User: The target is rat prostatic steroid-binding protein C1: SQICELVAHETISFLMKSEEELKKELEMYNAPPAAVEAKLEVKRCVDQMSNGDRLVVAETLVYIFLECGVKQWVETYYPEIDFYYDMN

My starting design is a 75-residue minibinder: GPAPFPLAYLLSPKLDEEKARATLEWVNKNATKKEFEAFAKVVRVLQSALGFSKEQREKVEKLMEEVGKRPFPNQ

Co-folded model of the target and the binder:
Amino acid sequence: SQICELVAHETISFLMKSEEELKKELEMYNAPPAAVEAKLEVKRCVDQMSNGDRLVVAETLVYIFLECGVKQWVETYYPEIDFYYDMN
Amino acid sequence: GPAPFPLAYLLSPKLDEEKARATLEWVNKNATKKEFEAFAKVVRVLQSALGFSKEQREKVEKLMEEVGKRPFPNQ
Repeated sequence: SQICELVAHETISFLMKSEEELKKELEMYNAPPAAVEAKLEVKRCVDQMSNGDRLVVAETLVYIFLECGVKQWVETYYPEIDFYYDMN
Repeated sequence: GPAPFPLAYLLSPKLDEEKARATLEWVNKNATKKEFEAFAKVVRVLQSALGFSKEQREKVEKLMEEVGKRPFPNQ
């Protein structure tokens, strides 16, 4: 579904892109300034998380996205996310 | 529809309830109930990981419950 793909993309962007990469992406969409500011505020909070915490969150969200039926989409566009290995 | 950032207003440290509700309404109108529930789970996971206060998490939960009770036209 398009909603689950949008949510997956946005979540992965928060976790895996730098703030600068995200800002450039937002400029490509010509997003309203309020939406850009909201997203960058969230990104700054995500950037305070440890890499270990990021990986745990990414793994948990993958299971939620399987409920949405987006596993193939994630594997196609973000192959670096490993659905097959225990993070412990 | 809204910009391709459905999570941003729900995860903002300074909650804009009007925009958060509008986002949830858009998801309700454009998603199945299953997809809305998955979206809500993503919001909850990220709020927990970001250390949001109980008060802020409850405000967002109330909005998700309010909108989630509505019919899903795509179900």

Where does it sit?

Model: The binder's opening loop and first helix lie against target Glu10, Phe14 and a stretch from Leu26 to Val42. Its third helix runs from the target's amino terminus past Val7, Ile64 and Leu61 to Met49. All structures and binding effects here are computed, and would need confirming by experiment.

User: If the Val42→Ile variant were made, would it lose grip on the target?

Model: Yes, its grip is predicted to loosen. Binder Val42, in the third helix, nestles against target Val7, Leu61 and Ile64. Isoleucine loses Leu61, suggesting that the extra carbon fits poorly. The starting design remains the baseline.

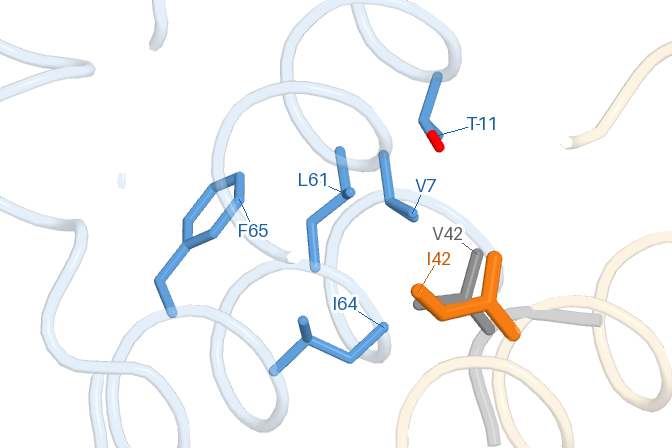
Val42→Ile near target Val7, Leu61 and Ile64, with the old side chain gray, the new one orange and target residues blue. Dashes in these pictures mark polar contacts in a single prediction; the discussion ignores those that don't recur across predictions.

User: I'm deciding whether to order Glu35→Val. Does it bind better or worse than the baseline?

Model: Far worse; predicted binding drops sharply. Binder Glu35, in the third helix, hydrogen-bonds to target Ser1 and touches Cys4. Valine's side chain cannot make that bond, a plausible cause, though the variant has no reliable placement to inspect.

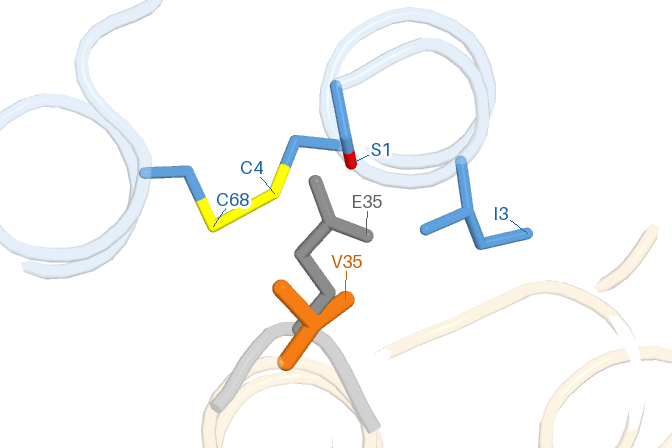
Glu35→Val beside target Ser1, Ile3, Cys4 and Cys68.

User: Can Pro6→Leu be regarded as beneficial for engaging the target?

Model: Yes, the predicted benefit is large, and this becomes the baseline. Binder Pro6, in the first helix, only grazes target Val7 and Glu10. Leucine rests against the target's own Leu6 and makes a backbone hydrogen bond to Glu10. Proline lacks a backbone NH, so supplying one near that carboxylate probably helps. Binder Pro4 also gains a backbone bond to target Lys39.

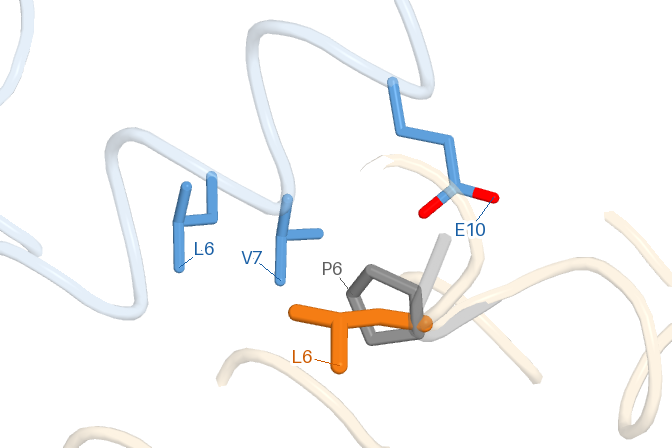
Pro6→Leu beside target Leu6, Val7 and Glu10.

User: Before I put Phe5→Lys + Leu7→Gln on the order sheet, does it hurt binding?

Model: Yes, predicted binding suffers badly. In the baseline, the binder's loop residue Phe5 sits among target Leu26, Ala31, Ala35, Val36 and Lys39, while its first-helix Leu7 meets target Glu10, Thr11 and Phe14. The variant cannot be placed with confidence. Polar side chains probably suit these largely greasy patches poorly, but neither swap can be blamed alone.

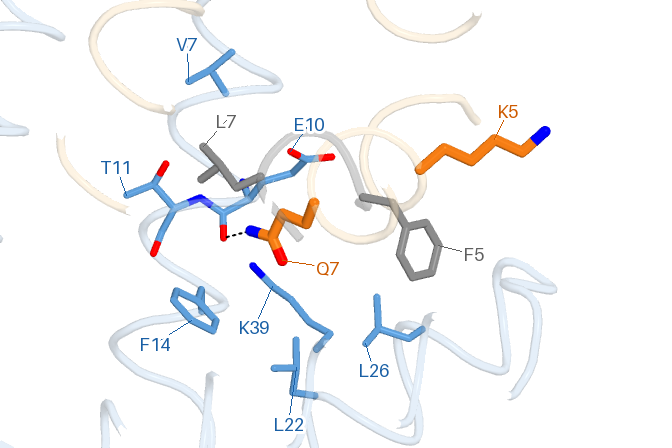
Phe5→Lys + Leu7→Gln near target Glu10, Phe14, Leu26 and Lys39.

User: How does Ser12→Arg + Ala40→Val look for binding?

Model: Mildly promising: predicted binding improves slightly, and both swaps join the baseline. In the loop after the binder's first helix, Ser12 hardly reaches the target, whereas arginine touches target Ala38 and forms a salt bridge with Glu41. Binder position 40, in the third helix, makes no lasting contact either way. The charge pairing may explain the gain, but this variant doesn't separate the swaps.

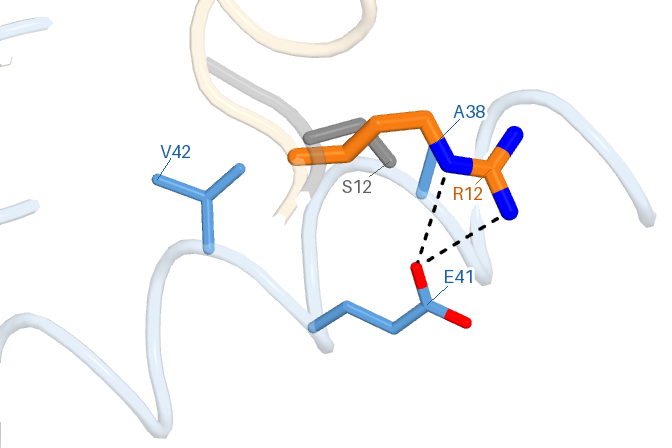
Ser12→Arg beside target Ala38, Glu41 and Val42.

User: Would a Tyr9→Phe + Glu18→Lys variant lose grip?

Model: No, its predicted grip stays about the same, so the baseline stands. Binder Tyr9, in the first helix, touches target Ala35 and Ala38 and hydrogen-bonds to the Ala35 backbone. Phenylalanine gives up that bond and adds contact with Ala34. Binder position 18, in the second helix, has no stable contact with either charge.

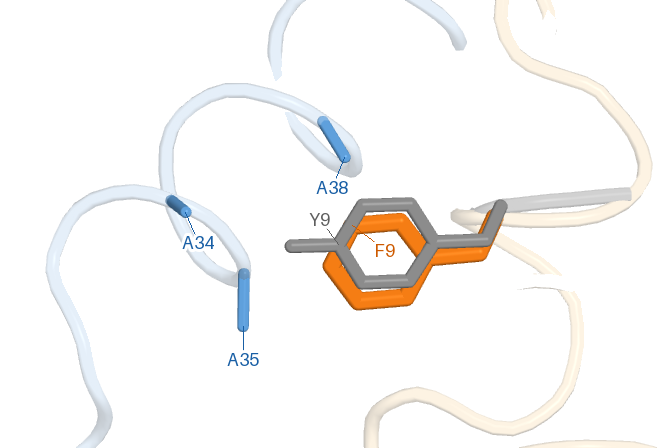
Tyr9→Phe beside target Ala34, Ala35 and Ala38.

User: I'm considering ordering Gly1→Glu + Leu7→Phe. Better or worse than the baseline?

Model: Worse; modelled binding drops. At the binder's tip, Gly1 brushes target Tyr29, while glutamate finds no steady partner. Phenylalanine keeps leucine's contacts, including the backbone bond to target Glu10, and adds target Val7. The ring may be too bulky or the new charge unfavorable; the contacts don't settle it.

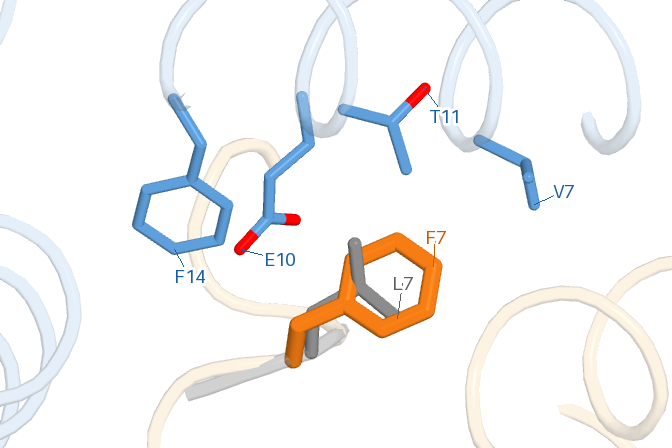
Leu7→Phe beside target Val7, Glu10, Thr11 and Phe14.

User: Can Trp26→Arg be considered beneficial?

Model: No, it is predicted to be inconsequential, and isn't kept. Binder Trp26, in the second helix, leans on target Ile3. Arginine loses that contact, but binder Asn30 picks it up, which may compensate.

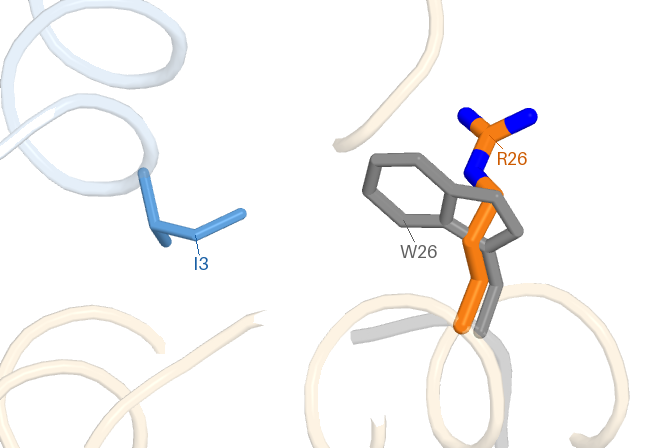
Trp26→Arg beside target Ile3.

User: Before I order Arg12→Gln, tell me: does it hurt binding?

Model: No, it's essentially neutral in the predictions, and arginine stays. Glutamine still touches target Ala38 and replaces the salt bridge to Glu41 with a hydrogen bond. A polar side chain long enough to reach seems sufficient, even without a charge.

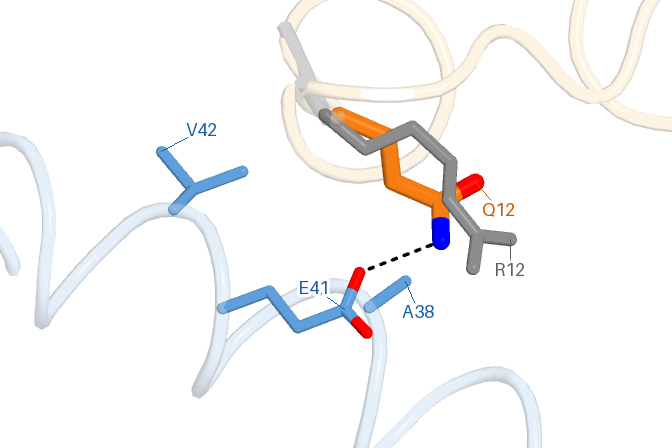
Arg12→Gln beside target Ala38, Glu41 and Val42.

User: How does Ala3→Ile look?

Model: Unremarkable, with predicted binding about unchanged, so alanine stays. Binder Ala3, in the opening loop, skims target Tyr29, whereas isoleucine lies against target Leu6. Extra hydrophobic bulk so near the chain's end apparently adds little.

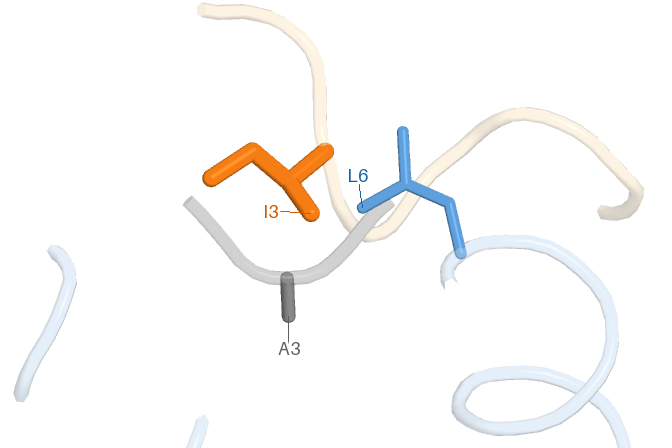
Ala3→Ile beside target Leu6, with the old binder laid onto the new pose.

User: If Tyr9→Phe were made alone, would the binder lose grip?

Model: No, its grip is expected to tighten, and this becomes the baseline. The ring again trades its hydrogen bond for a seat across target Ala34, Ala35 and Ala38, a nonpolar patch that plausibly prefers phenylalanine. The earlier pairing starts from the same baseline, so Glu18→Lys apparently cancels this gain, for reasons the contacts don't reveal.

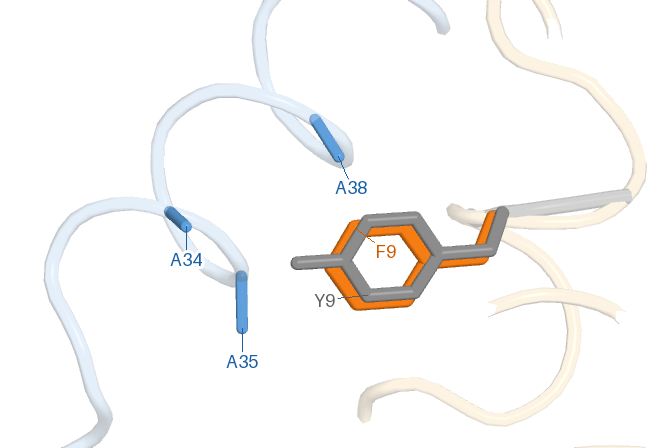
Tyr9→Phe beside target Ala34, Ala35 and Ala38.

User: I'm weighing an order for Lys69→Gly. Does it bind better or worse?

Model: Worse; computed binding falls. Binder position 69 lies in the fourth helix, with no steady target contact before or after. Glycine tends to destabilize helices, so the cost may come indirectly through the binder's fold.

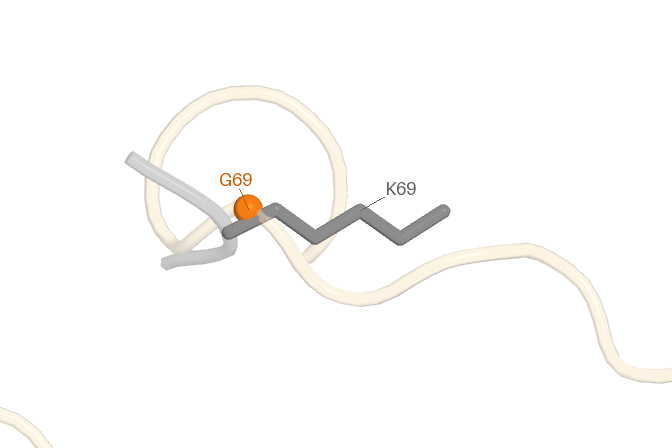
Lys69→Gly, with no target residue close enough to draw.

User: Can Val45→Leu be regarded as beneficial?

Model: No, it is predicted to be detrimental. Binder Val45, in the third helix, meets target Thr60 and Leu61. Leucine also reaches Val57, but binder Glu35 loses its bond to the backbone of target Gln2. The longer side chain may nudge the helix out of position.

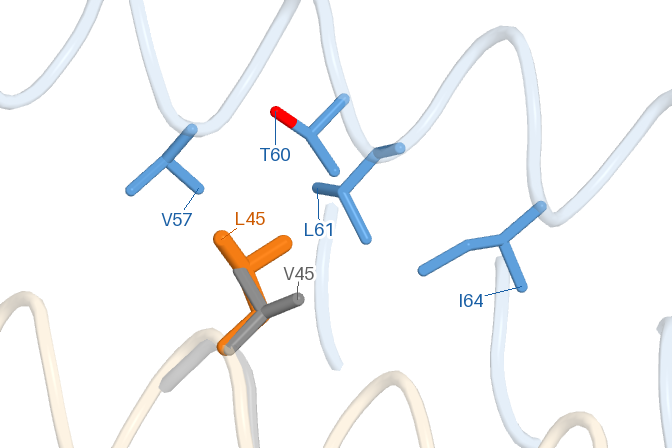
Val45→Leu beside target Val57, Thr60, Leu61 and Ile64.

User: Before Leu46→Tyr goes on the order sheet, does it hurt?

Model: Yes, predicted binding suffers. Binder Leu46, also in the third helix, lightly touches target Thr11 and Val57. Tyrosine presses against both, adds target Val46 and Leu61, and hydrogen-bonds to the Thr11 backbone. However, binder Glu35 loses its bonds to target Gln2 and Ile3, and binder Val42 loses target Phe65. Accommodating the ring probably costs more elsewhere than it gains locally.

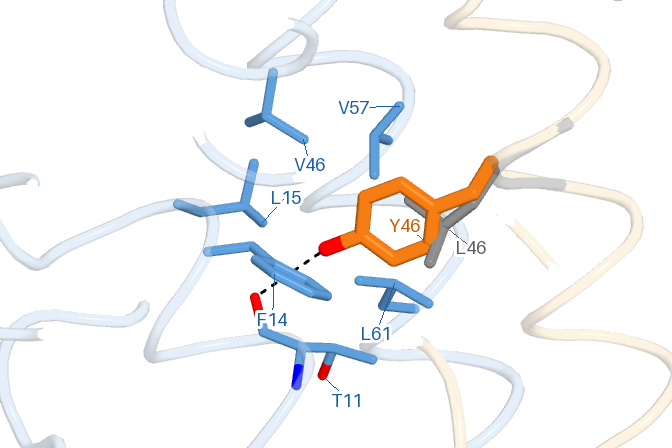
Leu46→Tyr near target Thr11, Val46, Val57 and Leu61.

User: Which design comes out best overall?

Model: The one carrying Pro6→Leu + Tyr9→Phe + Ser12→Arg + Ala40→Val, predicted to bind far better than the start, with a confidently modelled interface: GPAPFLLAFLLRPKLDEEKARATLEWVNKNATKKEFEAFVKVVRVLQSALGFSKEQREKVEKLMEEVGKRPFPNQ

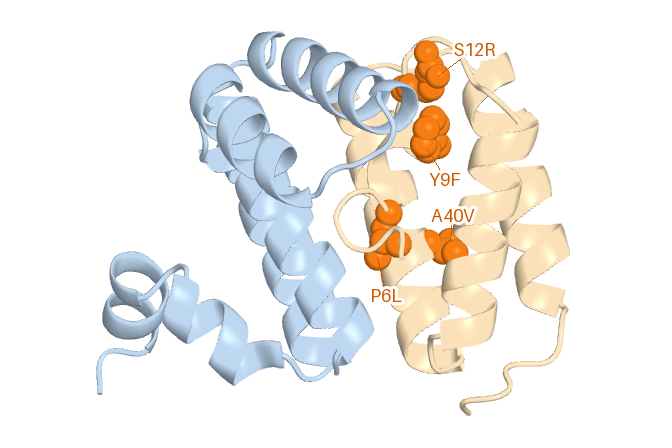
The final complex, with the target pale blue, the binder pale orange and side chains that differ from the start as orange spheres.

User: What does this target want from a binder?

Model: The predictions favor two gripping regions. In the first, binder positions 6 and 7 offer backbone NH groups to target Glu10, Phe5 and Leu7 cover hydrophobic patches, and Phe9 lies across the target's alanines. Arginine or glutamine at binder position 12 serves about equally to reach target Glu41.

In the third helix, they favor binder Glu35 bonding to the target's amino terminus, and compact valines at 42 and 45 against the surface around target Leu61. Binder Lys41 pairs with target Glu67, and binder Leu50 covers target Cys45, Val46 and Met49, though no variant tests either.

On the binder, the predictions argue against proline at 6, making 5 and 7 polar together, valine at 35, glycine at 69, and the larger side chains tried at 42, 45 and 46, even where these add local contacts.